# Mutations in a minibinder against a Treponema DUF5071 domain-containing protein

Target, a DUF5071 domain-containing protein from Treponema sp.: MARKIMPYEEYISKLSWHRTESEQKEAIRFLTQAPDWDFSNCIRKSSKDIWENLVAVIKKRSYEEKVQLAGELLYLLMDLNWPGALQALGILKGIRKEDILPPLESALKSACLEKDGNWLSYLYELVVHFELSDSDFKEITLGKIIALKDW

Starting binder: GGRHKARSLVAQLRELAKDPNYDKAEFAGLLAELERVVGRMTSLADLEDMIAITEEYPPNPGNKASLPVLRKRVAELRAQ

In silico complex, binder last:
């Protein structure tokens, strides 16, 4: 009997809290080791119940994949009570300054445009972590971020 | 006021409690800070959103401790 290989979307669905622990562990193992799967739809196109396990998979993937996914991880900082958000913050702190700057500035711009002071405050923790100054940014200033953030 | 720290504190309590041998003094300290921060919150919408998200999680001792704190504050604001 041929071994069944399920579509990646089926493994992503097994990351859900609503699946058995065995199914979740199988999905994490498979997605961690899969050689060519597309993360392009990962966090924003999925539901909160898979996010913690999905971030656990991302943590185990390559450095280059983490950089490619930095925008998705930064989105999770909109609410640190969201599943996987604290872990996403940890992953982001491990990305080199030069690699995090483009997606971080993009997230800061979006948060400023939306006037999302809570998201800005959590993103600002990365500004502090990386010791960023106005000279690091192309389009925004720290003054605007500080004026709009909640704390 | 105060909503910006509360979400992080709920998350920290939940994360700490994942270790079955978690530091009880650290947990108590985080919970006391959550009580102080939540006691200053005035937005029912923020509190109810936090409760809804926290209730979706699988069972966790941090969430079990956090939810009564959030619910008490909602009740206080609704009585005003």

All structures and binding outcomes here are computed predictions, with no experimental measurement behind them.

## Lysine in place of Arg3, phenylalanine in place of Ala11

With these two mutations in helix 1, predicted affinity falls far below that of the starting design, the initial parent. In the parent, Arg3 forms a salt bridge with target Asp150 and Ala11 rests against target Leu86. The mutant cannot be placed reliably. A phenyl ring may crowd the space alanine occupies, but either mutation could be responsible.

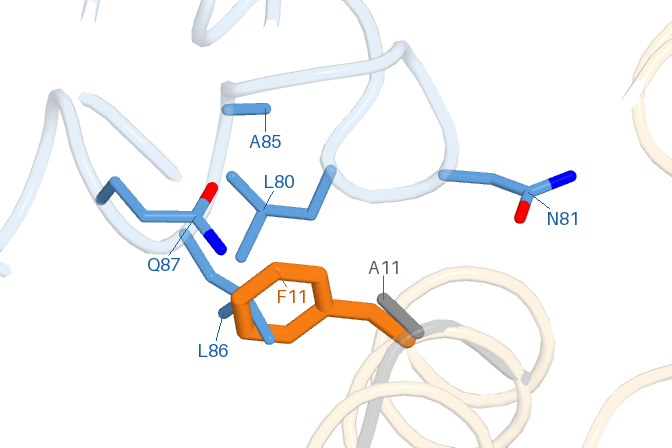
Phenylalanine (orange) in place of Ala11 (gray), overlaid on the parent's pose, with target Leu80, Asn81, Leu86 and Gln87 in blue. Only one of the repeated predictions is pictured each time, with dashes for its possible hydrogen bonds; some don't hold up in repeat predictions, and the text doesn't count them.

## Asparagine in place of Lys18, phenylalanine in place of Tyr57

This mutant greatly underperforms the parent in silico, and its position is uncertain. Asparagine cannot reproduce the salt bridge from Lys18, in helix 1, to target Glu52. Tyr57, in a loop, lies against target Trp17 and Pro83 and hydrogen-bonds to the target backbone at Asn81. Losing either the charge or the hydroxyl could matter.

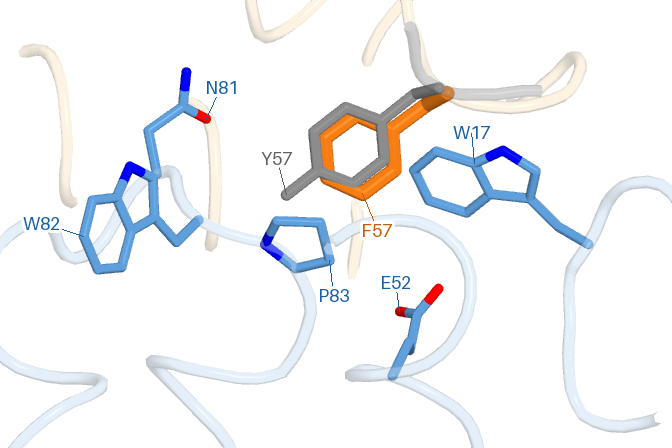
Phenylalanine in place of Tyr57, with target Trp17, Asn81 and Pro83.

## Isoleucine in place of Met50

Predicted affinity rises with this helix 3 mutation, and the mutant becomes the parent. Methionine only grazes target Asn81, whereas isoleucine hydrogen-bonds to it through the binder's backbone. The branched side chain may help indirectly, by adjusting how the helix sits.

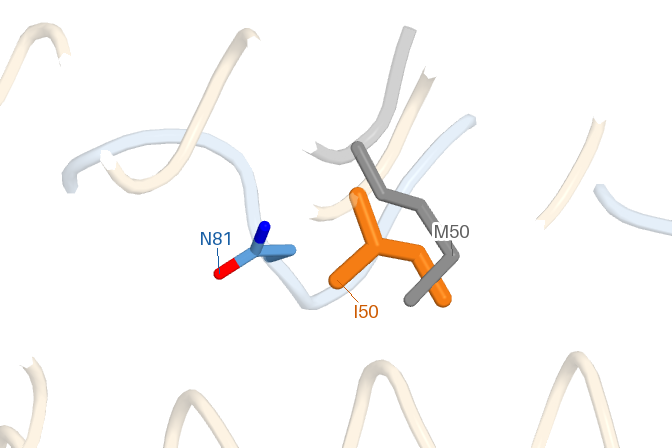
Isoleucine in place of Met50, with target Asn81.

## Glutamine in place of Thr54

The mutant is far inferior by the score. Thr54, in helix 3, hydrogen-bonds to target Asn81, and no dependable complex emerges with glutamine. Although also polar, glutamine is probably too long to preserve that geometry.

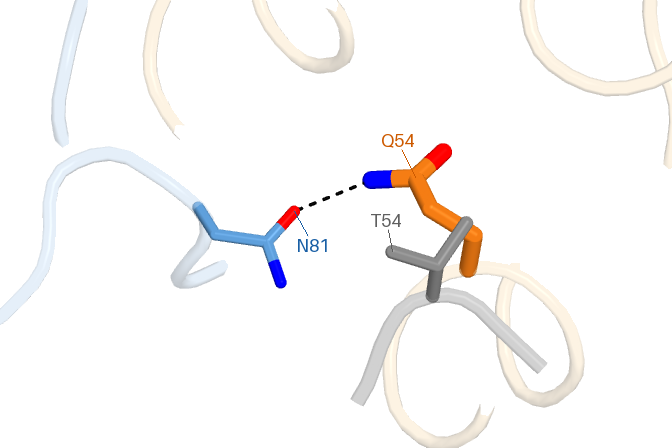
Glutamine in place of Thr54, with target Asn81.

## Leucine in place of Glu56

Predicted affinity falls steeply. Glu56, in helix 3, only skims target Trp17 and Lys48, while in the mutant both Leu56 and binder Ile53 pack against that lysine. The added contacts do not explain the loss.

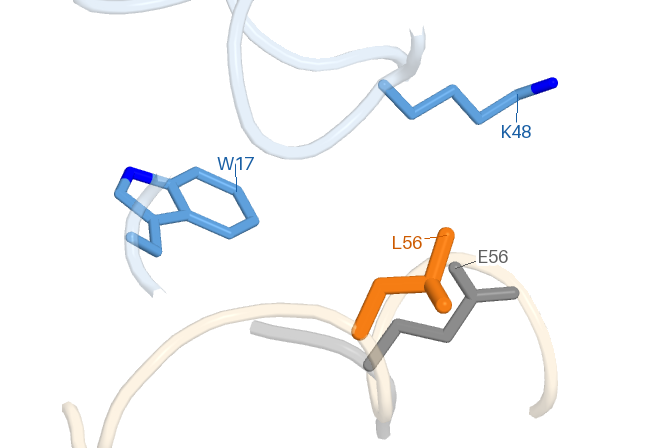
Leucine in place of Glu56, with target Trp17 and Lys48.

## Leucine in place of Arg7, aspartate in place of Glu56

The pair is much inferior to the parent by the score and yields no trustworthy binding mode. Arg7, in helix 1, pairs with target Asp79 and leans on target Asn81. Removing its charge is a plausible cause, though the effect of shortening the peripheral Glu56 cannot be separated.

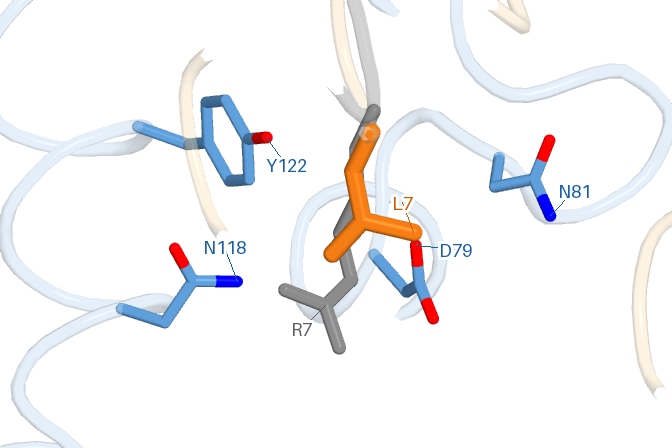
Leucine in place of Arg7, with target Asp79, Asn81, Asn118 and Tyr122.

## Valine in place of Ile53

This helix 3 mutant outperforms the parent in silico and replaces it, carrying Ile50 forward. Both side chains nestle against target Asn81 and Trp82. The smaller one may fit more comfortably, but the unchanged contacts leave the reason open.

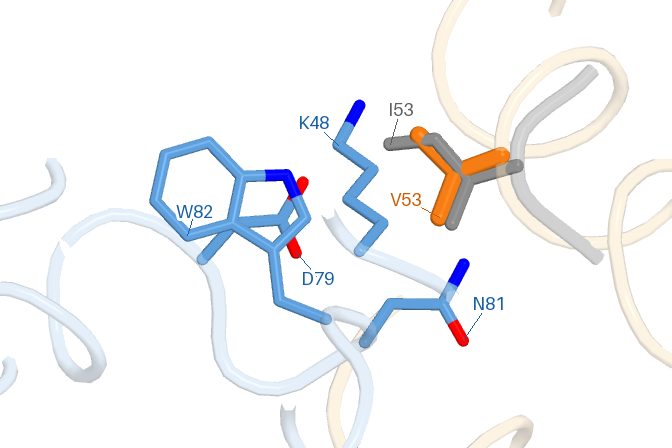
Valine in place of Ile53, with target Lys48, Asp79, Asn81 and Trp82.

## Histidine in place of Tyr57

Here predicted affinity falls. Histidine retains the loop's contacts with target Trp17 and Pro83, and its hydrogen bond to the target backbone at Asn81. Since the partners are the same, the smaller, more polar ring may simply cover this nonpolar patch less well.

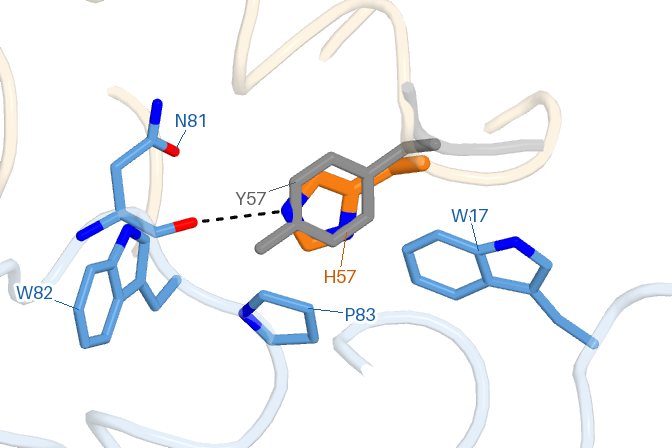
Histidine in place of Tyr57, with target Trp17, Asn81, Trp82 and Pro83.

## Lysine in place of Ser8

In silico, this mutant underperforms by a wide margin. Ser8, in helix 1, scarcely reaches target Leu80 and Tyr122. With lysine the complex is too uncertain for its contacts to offer an explanation.

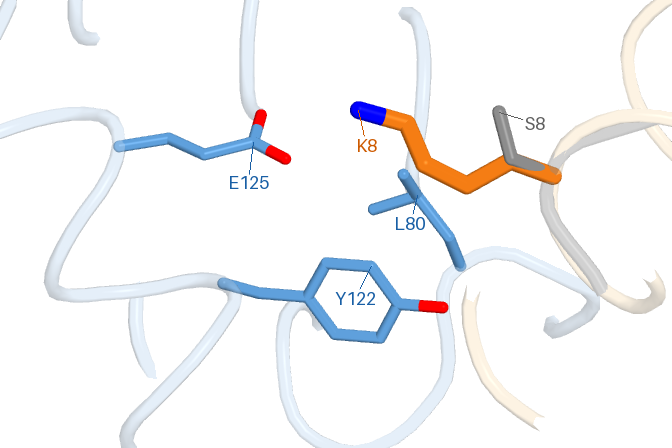
Lysine in place of Ser8, overlaid on the parent's pose, with target Leu80, Tyr122 and Glu125.

## Tryptophan in place of Ala11, arginine in place of Pro58

Predicted affinity falls sharply, and the binder finds no convincing placement. In the parent, Ala11 meets target Leu86 and the loop residue Pro58 meets target Trp17. A second setback with a large ring at position 11 suggests limited room, although losing proline's rigidity and packing could equally contribute.

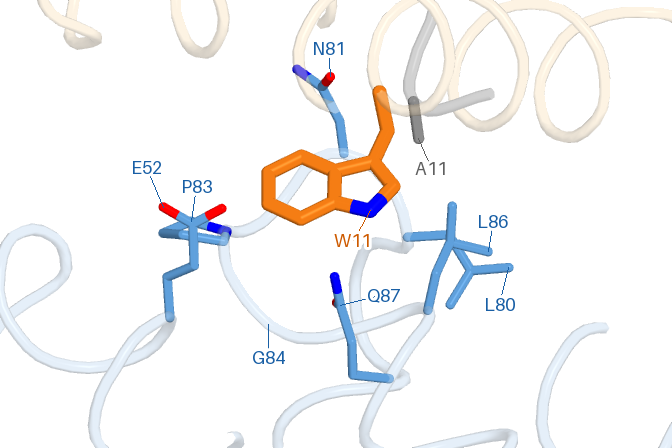
Tryptophan in place of Ala11, with target Leu80, Asn81, Pro83, Leu86 and Gln87.

## Histidine in place of Lys18

By the score, this mutant is markedly inferior. The salt bridge to target Glu52 gives way to a hydrogen bond, and a bridge that binder Glu56 makes to target Lys48 in this parent also disappears. Shorter and mostly uncharged, histidine is probably a poorer partner for the carboxylate.

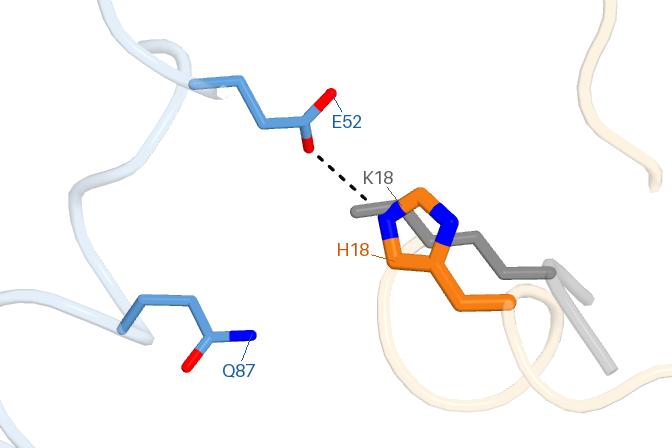
Histidine in place of Lys18, with target Glu52 and Gln87.

## Asparagine in place of Ser8, leucine in place of Glu56

Predicted affinity is essentially unchanged, so the parent stays. Asn8 packs against and hydrogen-bonds to target Tyr122, which serine hardly reaches, while binder His4 loses its backbone hydrogen bond to that tyrosine. Leu56 trades the salt bridge with target Lys48 for packing. Gains and losses may cancel, but Leu56 alone was tried on an earlier parent, so a rescue by Asn8 is not established.

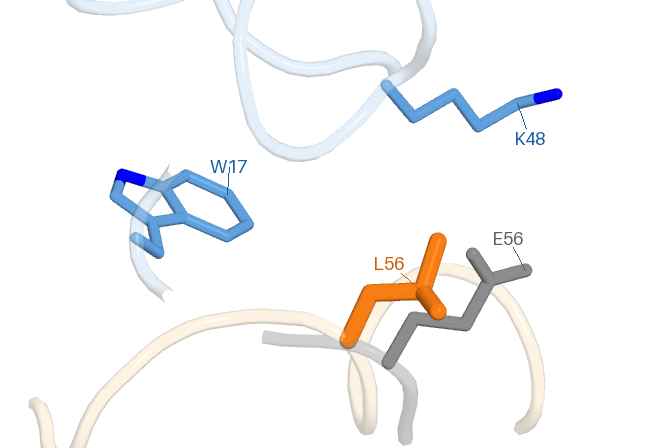
Leucine in place of Glu56, with target Trp17 and Lys48.

## Leucine in place of Gln12, leucine in place of Tyr57

This mutant heavily underperforms in silico, with no settled orientation. Gln12, in helix 1, only brushes target Leu86. Replacing Tyr57 removes both the ring beside target Trp17 and Pro83 and the hydroxyl, making it the likelier, though unproven, cause.

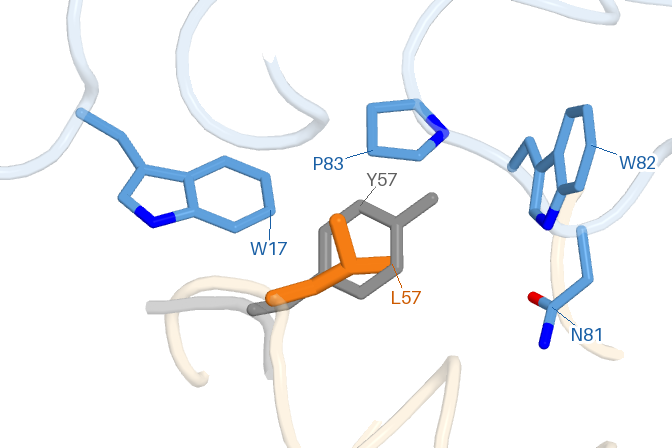
Leucine in place of Tyr57, overlaid on the parent's pose, with target Trp17, Asn81 and Pro83.

## Lysine in place of Ser8, glutamine in place of Glu15

The double mutant is superior by the score and becomes the parent. Unlike serine, Lys8 packs against target Leu80 and forms a salt bridge with target Glu125. Gln15, also in helix 1, keeps the hydrogen bond to target Gln87 while removing a negative charge near target Glu52. Elsewhere, binder His4 gains contact with target Ser121, and binder Glu56 loses its bridge to target Lys48.

Lys8 alone greatly lowers the same parent's predicted affinity, so Gln15 makes the difference between those two mutants. Relief of repulsion may let the helix settle where lysine can find its partner, but Gln15 alone is untested.

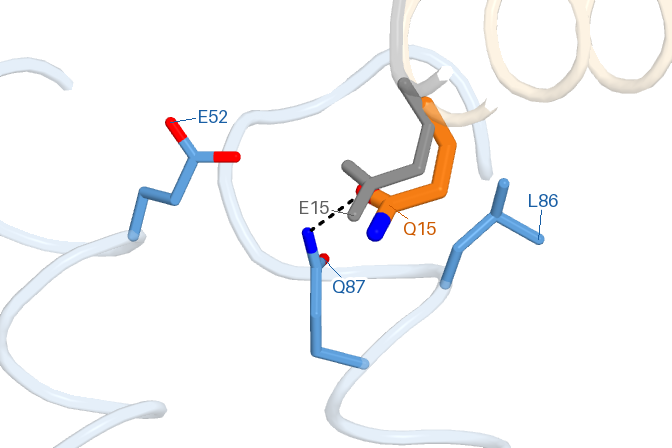
Glutamine in place of Glu15, with target Glu52, Leu86 and Gln87.

## Valine in place of Ile50

Predicted affinity falls a long way, and the modelled complex becomes unreliable. Ile50 makes only glancing contact with target Asn81 in this parent, which hardly accounts for the loss. Its shape may instead support the binder's own packing.

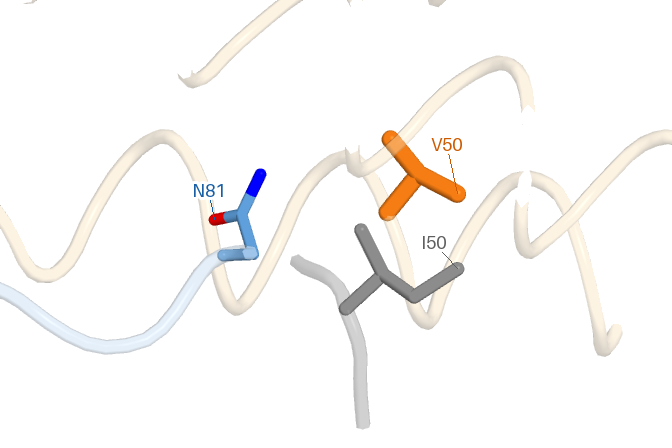
Valine in place of Ile50, with target Asn81.

## Threonine in place of Gln12, leucine in place of Ile50

The mutant is far inferior by the score and lacks a credible placement. Gln12 and Ile50 make only marginal contact with target Leu86 and Asn81, respectively. Threonine's low helix propensity or leucine's different branching could disturb the binder itself, but neither mutation is isolated.

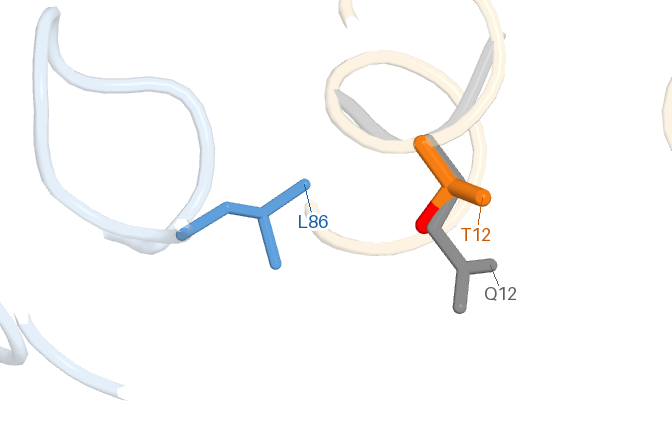
Threonine in place of Gln12, overlaid on the parent's pose, with target Leu86.

## The resulting design and what the predictions favor

The best design carries lysine in place of Ser8, glutamine in place of Glu15, isoleucine in place of Met50 and valine in place of Ile53. It far outperforms the starting binder in silico, and its interface is predicted with confidence.

Final binder: GGRHKARKLVAQLRQLAKDPNYDKAEFAGLLAELERVVGRMTSLADLEDIIAVTEEYPPNPGNKASLPVLRKRVAELRAQ

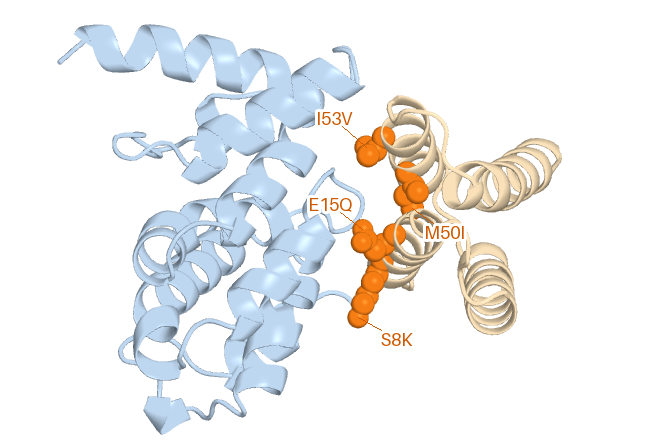
The final complex, with the target pale blue, the binder pale orange and the side chains that differ from the start as orange spheres.

The predictions favor a binder that surrounds target Asn81, with hydrogen bonds from Arg14, Thr54 and Tyr57 and packing from Arg7 and Val53. In the binder, they prefer short polar threonine to glutamine at 54, compact valine to isoleucine at 53, and isoleucine to methionine or valine at 50. Tyrosine suits position 57 better than histidine, covering target Trp17 and Pro83, with binder Pro58 also against the tryptophan.

Along helix 1, they favor positive side chains facing the target's acids: binder Arg3, Arg7, Lys8 and Lys18 pair with target Asp150, Asp79, Glu125 and Glu52, respectively. Lys8 is favored only alongside neutral Gln15, and binder His4 adds packing around target Tyr122 and Trp151. The predictions argue against giving up the charge at binder position 18 or assuming that a residue with little contact is free to change. Less certainly, since the evidence comes from double mutants, they also disfavor bulky rings at 11, an uncharged side chain at 7, and phenylalanine or leucine at 57.